Student: How can a small protein grip a site that mixes greasy side chains, charged groups and backbone looking for hydrogen bonds? The target is bacterial ribosomal RNA small subunit methyltransferase G.

Its sequence is: MPGQVKRPREALAQGAASILGRALTAHELDLFARYLGLLVRWQRSHRLIGSSNEMWIVEHLFLDSLLFLRLLPSTVRSLVDIGSGAGLPGIPIKIARSDVEVVLVESRRRRASFLSAVVRELALGRTRVVADRIESLLPELEGGVDAVVMRCAGDVDELMPLAARLLAPQGVVIASGPPRPRPLTRGEWV

The starting 64-residue minibinder is: MWRPEKARRIFDASDPDKPFRILELTLKNDGGKTKKVLVTFFDPENWEARKKAIFDFLRLRERR

In silico complex, binder last:
């Protein structure tokens, strides 16, 4: 029966509509489907993500990444994803906001190779992969980026000064930390 | 060099066992310029709780 074949796409469409306040277009849904297929295929020979289960990927990776859009100002036109990994949150953001120029930064070569494959296969315009540490972008991008995003960043304290250097004057950082966050060096936020 | 100078909790609507927070950090450089950033700390395995907390936060911002 065809109903079980459609669950990940239906869950994505319903969850994304709830998050975004609009339906994903057929094109956007197709891009997510292609991305999902690439994740599952590459996971067979690489440790990219925590599970190859398609519903898990939709709920824990795609929908979770789309939540960043609720905090991202509509005026953002340029974005850097630090430690992009398998492309989260940068690629879901790019799919839903194709007007944003995106730089995916990932120093691990196998992960960066995966990101390049996704950008090519999905034909994502104005999206590039930087297979290097974030510091290498400072000569080019310092002071010129509208948003910096980081998902599951275990070293927010260390990365925050670098993110601040990338930001344009009105730029924003949106970061999600590990499941159990460490206090900042100052105890002011505990 | 930009470094965190202070942090202010501006939203905490999380379950006591799985806290979710939005912090406003003020970063300052050696020239005395400042930038403000929003940082969230939440369980990445529970996107529905995260969605609720973000939406609750956004409703509070709309009322200001």
């Amino acid at each position: 029966m065809p109903g079980q074949v459609k669950r990940p796409r239906e869950a994505l469409a319903q969850g994304a509509a709830s998050i975004l306040g609009r339906a994903l277009t057929a094109h956007e849904l197709d891009l997510f489907a292609r991305y999902l297929g690439l994740l599952v295929r590459w996971q067979r020979s690489h440790r990219l993500i925590g599970s190859s289960n398609e519903m898990w990927i939709v709920e824990h990776l795609f929908l979770d990444s789309l939540l960043f859009l609720r905090l991202l100002p509509s005026t953002v036109r340029s974005l850097v994803d630090i430690g992009s990994g398998a492309g989260l949150p940068g690629i879901p953001i790019k799919i839903a906001r194709s007007d944003v120029e995106v730089v995916l930064v990932e120093s691990r070569r196998r992960r960066a190779s995966f990101l390049s494959a996704v950008v090519r296969e999905l034909a994502l315009g104005r999206t590039r992969v930087v297979a290097d540490r974030i510091e290498s972008l400072l000569p080019e991008l310092e002071g010129g980026v509208d948003a910096v995003v980081m998902r599951c960043a275990g070293d927010v304290d260390e990365l925050m000064p670098l993110a601040a250097r990338l930001l344009a004057p009105q730029g924003v950082v949106i970061a999600s930390g590990p499941p159990r966050p460490r206090p900042l060096t100052r105890g002011e936020w505990v | 060099m930009w470094r965190p100078e202070k942090a202010r909790r501006i939203f905490d609507a999380s379950d006591p066992d799985k806290p979710f927070r939005i912090l406003e950090l003020t970063l300052k450089n050696d020239g005395g310029k400042t930038k403000k950033v929003l940082v969230t700390f939440f369980d990445p395995e529970n996107w529905e709780a995260r969605k609720k907390a973000i939406f609750d936060f956004l409703r509070l911002r709309e009322r200001r």

Tutor: It has to bury the greasy parts without stranding the polar ones. All structures and outcomes here are computed, and none is confirmed by experiment.

Student: The first step makes V37L in the binder's third strand, and K51D and F55N in its helix. V37 touches target V173, K51 hydrogen-bonds to target S18, and K51 and F55 both meet target I19. Is this harmful or helpful?

Tutor: Harmful, the prediction suggests, so the start remains the parent, the design we build on. No reliable pose emerges. Short polar side chains may cover target I19 poorly, but the edits cannot be separated.

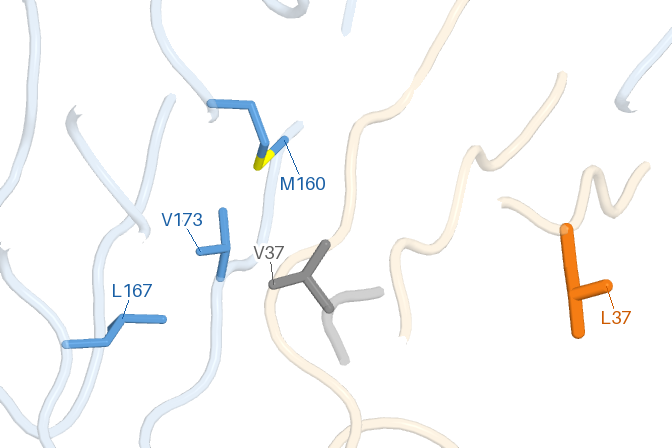
V37L laid onto the parent's pose, with the old side chain gray, the new orange, and target M160, L167 and V173 blue. Only one of the repeated predictions is pictured each time, with dashes for its possible hydrogen bonds; a bond that most other predictions lack is treated as absent in the text.

Student: Binder M1 and K36 only graze target P161 and G171, respectively. Is M1W with K36P predicted to strengthen or weaken binding?

Tutor: Neither; predicted binding stays about the same, and the parent stays. Tryptophan rests on target P161 and proline still grazes G171, so these contacts may matter little.

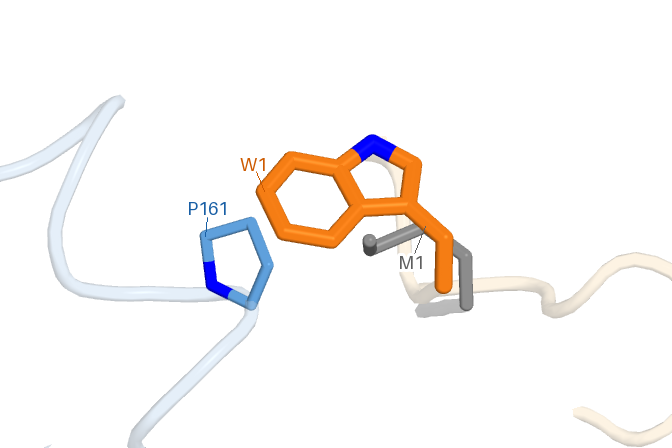
M1W beside target P161.

Student: Next come P19Y, L38R and D43E. Loop residue P19 has no steady contact, strand residue L38 brushes target V173 and I174, and loop residue D43 brushes target P179. Your best estimate for binding?

Tutor: Greatly strengthened, by this estimate, and this becomes the parent. The pose shifts: Y19 meets target L184, E43 meets target P181 and L184, and R38 lies against target V172 while pairing its backbone with G171 and V173. Better strand pairing and loop coverage probably help, though no edit earns the credit alone.

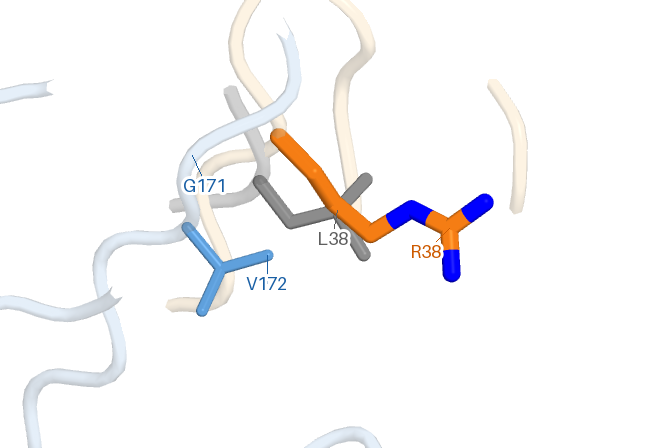
L38R near target G171 and V172, with the old binder laid onto the new pose.

Student: Binder T40 touches target L71 and I174, while W47, in the helix, covers target I19, E59, L63 and D64. Is T40A with W47R harmful or helpful?

Tutor: Very harmful, as modelled. A40 keeps its backbone bonds but loses that packing, and R47 touches only target L63 and L67. Less buried nonpolar surface may be the cost.

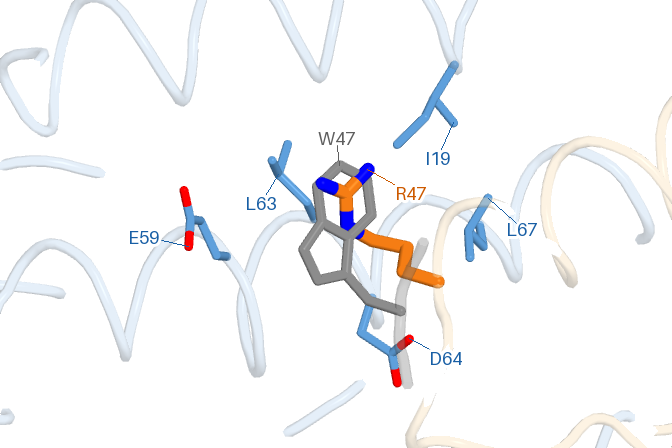
W47R with target I19, E59, L63, D64 and L67.

Student: Strand residue F41 lies against target V156, A175, S176, G177 and L184. Is T40A with F41E predicted to strengthen or weaken binding?

Tutor: Predicted to weaken it greatly. The pose shifts, E41 only skims the target, and A40 again keeps just its backbone bonds. Stripping packing from adjacent positions plausibly loosens the strand.

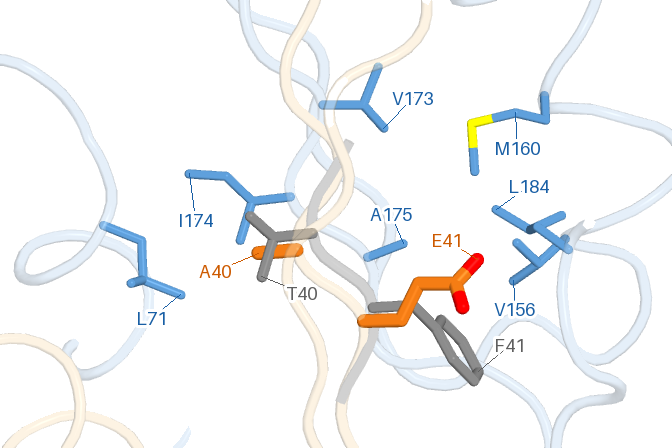
F41E and T40A amid target L71, V156, I174, A175 and L184.

Student: What is your estimate for K18V with W47R? Loop residue K18 has no steady partner, and W47 still covers the target's helices.

Tutor: Binding weakens sharply, by this estimate. V18 finds no partner either, while R47 forms salt bridges with target E59 and D64. Binder W2 and P4 lose contacts elsewhere, but the contacts give no clear cause.

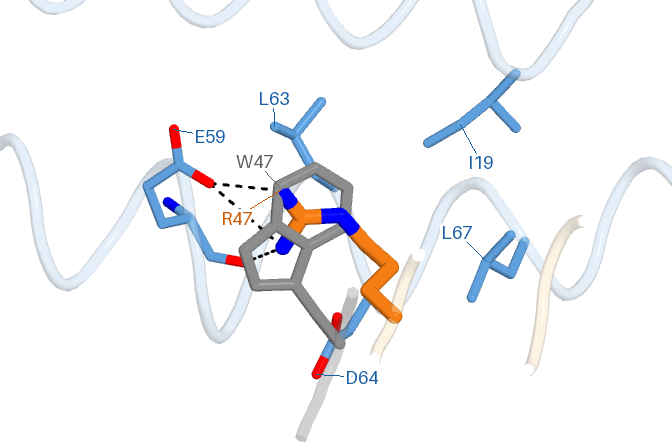
W47R among target I19, E59, L63, D64 and L67.

Student: Are T40A, E43A and R50A together harmful or helpful? T40 touches target L71 and I174, E43 touches target P181 and L184, and R50 forms a salt bridge with target D64.

Tutor: Very harmful, in the prediction. A40 loses its packing, A43 retains only target P181, and A50 has no steady contact. The losses probably add up.

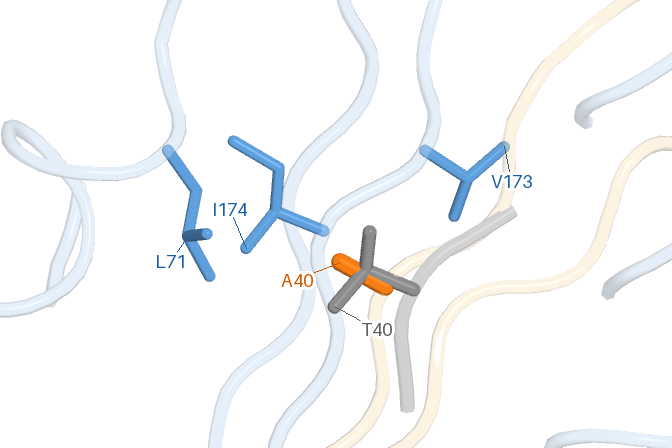
T40A with target L71, V173 and I174.

Student: Now F41E and W47R come together, replacing the rings on target V156 and I19. Is binding predicted to strengthen or weaken?

Tutor: Predicted to strengthen, making this the new parent. In a shifted pose, E41 rests on target M160, and R47 on target E59, H60 and D64, an acidic patch that should suit arginine. Both edits appeared in losing variants with other partners, so their value seems to depend on the combination and its pose.

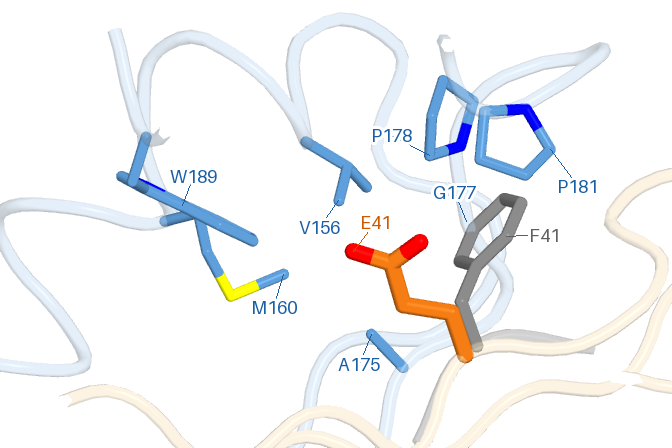
F41E with target V156, M160, A175, G177 and W189.

Student: In this parent, E43 brushes target S176 and helix residue L58 leans on target R70. Your estimate for E43N with L58E?

Tutor: Much weaker predicted binding. E58 gains a salt bridge to target R70, but N43 has no steady contact, and binder Y19 and E41 lose packing. An exposed ion pair may not repay those losses.

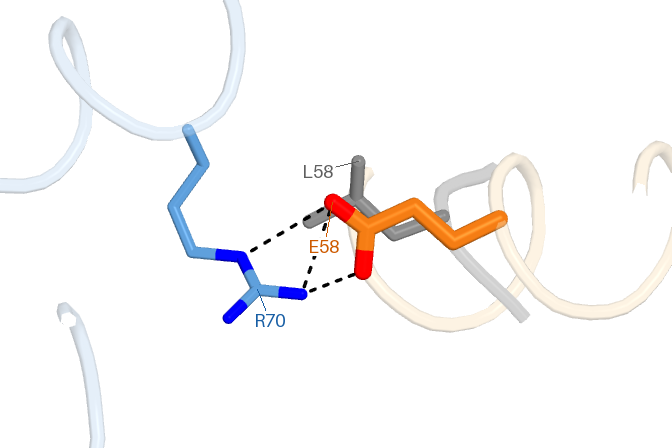
L58E beside target R70.

Student: On the third strand, V37 touches target L167 and V39 touches target M160 and V173. Is V37G with V39F harmful or helpful?

Tutor: Very harmful, by prediction, with no trustworthy pose. Glycine could loosen the strand, and phenylalanine could crowd a space suited to valine.

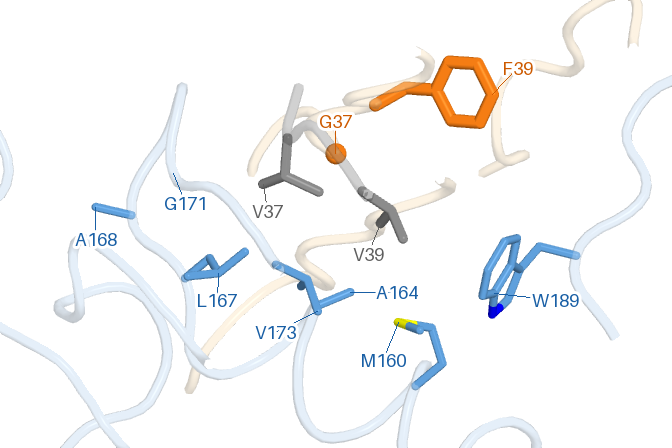
V39F and V37G laid onto the parent's pose, near target M160, L167 and V173.

Student: Suppose I10V joins V37G and V39F. I10, in the first strand, has no steady target contact. Is binding predicted to strengthen or weaken?

Tutor: Predicted to weaken greatly against the parent, again without a dependable pose. I10V offers no evident rescue.

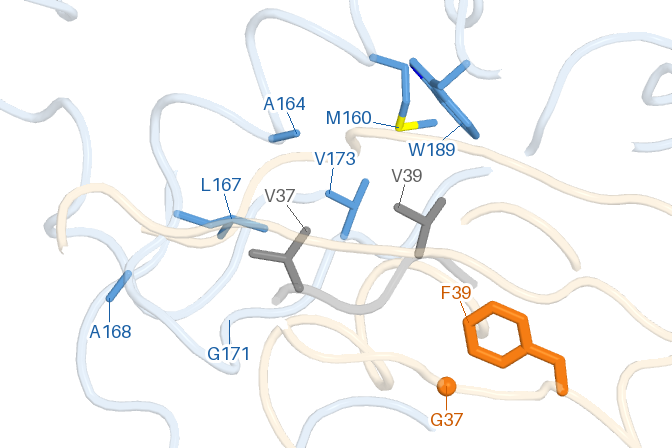
V39F and V37G overlaid on the parent's pose, with target M160, A164, L167 and V173.

Student: What do you estimate for P4I, V39F and T40A? P4 touches target W189, V39 sits on target M160 and V173, and T40 pairs its backbone with target V173 and A175.

Tutor: Binding weakens greatly, by this estimate. Yet I4 bonds to the backbone of target G187, F39 adds target V156 and L184, and A40 stays paired. These contacts don't explain the drop.

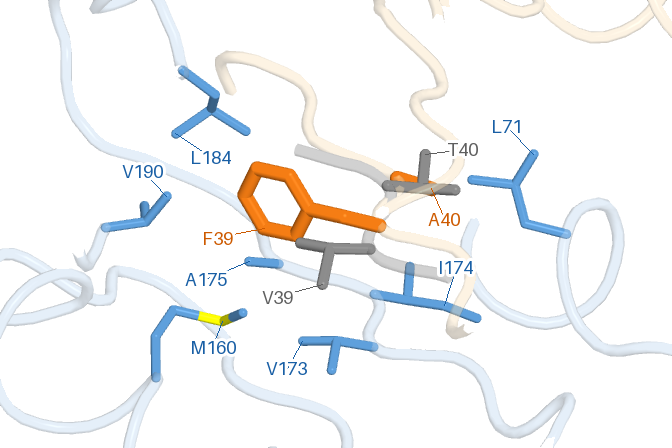
V39F and T40A with target M160, V173, I174, A175 and L184.

Student: Are E41A, F55Y and L58Q harmful or helpful? E41 touches target M160, F55 covers target I19 and L67, and L58 meets target R70.

Tutor: Very harmful, the prediction says, and the pose is uncertain. Added polarity on the helix's greasy face could contribute, as could shortening E41.

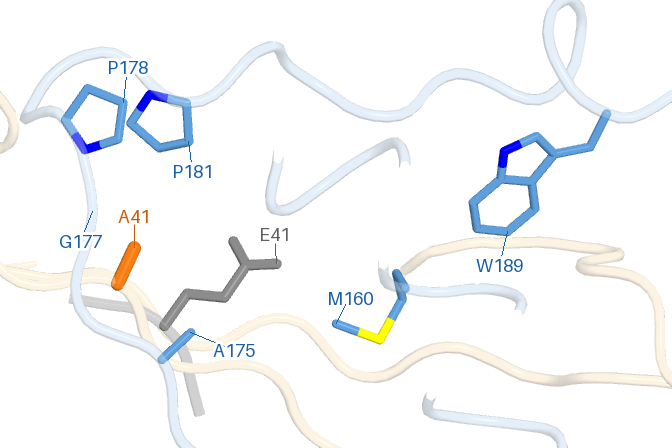
E41A with target M160, A175, G177 and W189.

Student: Is V37G with F55D predicted to strengthen or weaken binding? V37 rests on target L167, and F55 on target I19 and L67.

Tutor: Predicted to weaken it severely. No credible pose results, perhaps because strand and helix each lose a nonpolar anchor.

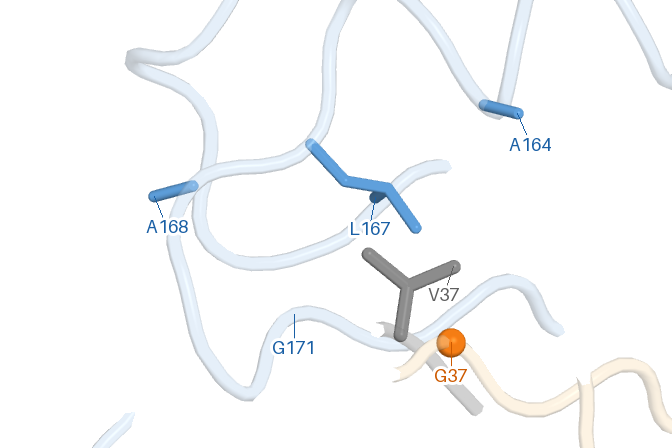
V37G near target A164, L167, A168 and G171.

Student: And your estimate for W2N with R21Q? Loop residue W2 touches target E142; R21, in the second strand, touches target P181 and bonds to the backbone of R182.

Tutor: Far weaker binding is expected. The pose is too uncertain to read, but smaller side chains might fall short of those target loops.

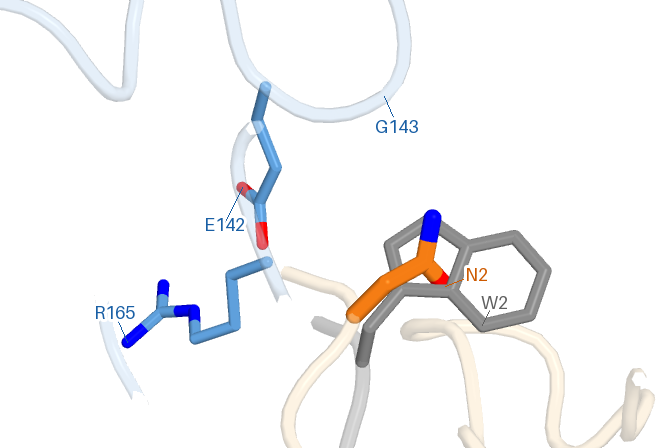
W2N laid onto the parent's pose, near target E142, G143 and R165.

Student: Is V39F with only T40A harmful or helpful? Both old residues lie along target V173, V39 by packing and T40 by backbone pairing.

Tutor: Very harmful, as computed, leaving no reliable pose. The earlier drop therefore seems not to require P4I, though neither strand edit is tested alone.

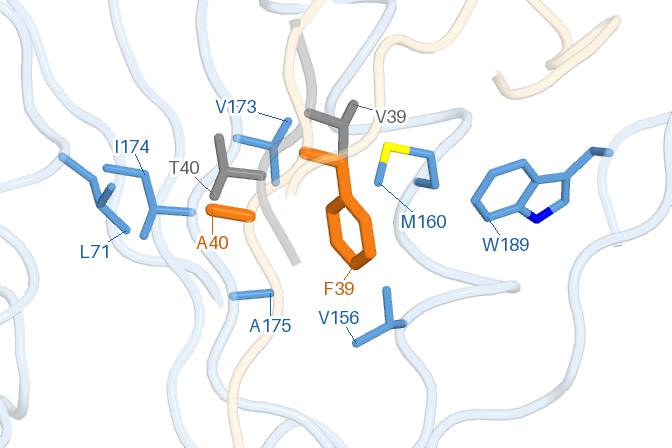
T40A and V39F with target L71, M160, V173, I174 and A175.

Student: Which design comes out best?

Tutor: The one carrying P19Y, L38R, F41E, D43E and W47R, predicted to bind far better than the start, with a confidently modelled interface.

Its sequence is: MWRPEKARRIFDASDPDKYFRILELTLKNDGGKTKKVRVTEFEPENREARKKAIFDFLRLRERR

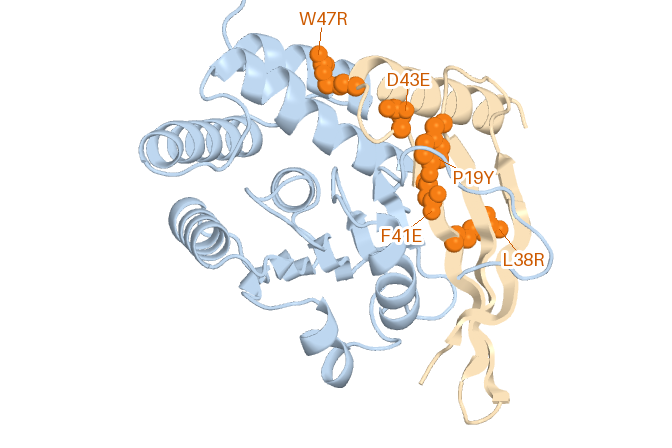
The final complex, with the target pale blue, the binder pale orange and side chains that differ from the start as orange spheres.

Student: So what does this target want from a binder?

Tutor: The predictions favor a strand whose backbone, at binder K36, R38, T40 and F42, pairs along target Q170 to G177. Compact valines at binder 37 and 39 cover target L167, M160 and V173, while the ring of F42 reaches target F68 and L71.

On the binder's helix, they favor nonpolar I54, F55, F57 and L58 over target I19, L67, R70 and L71, with arginines at 47 and 50 near target D64. R47 comes out ahead only alongside E41. Large side chains at binder 2, 19 and 21 reach the target's loops.

They disfavor variants with glycine at binder 37, phenylalanine at 39, alanine at 40, or more polar residues at 55 and 58. Those edits all come in combinations, so individual blame is uncertain, and an extra salt bridge is no guarantee of better predicted binding.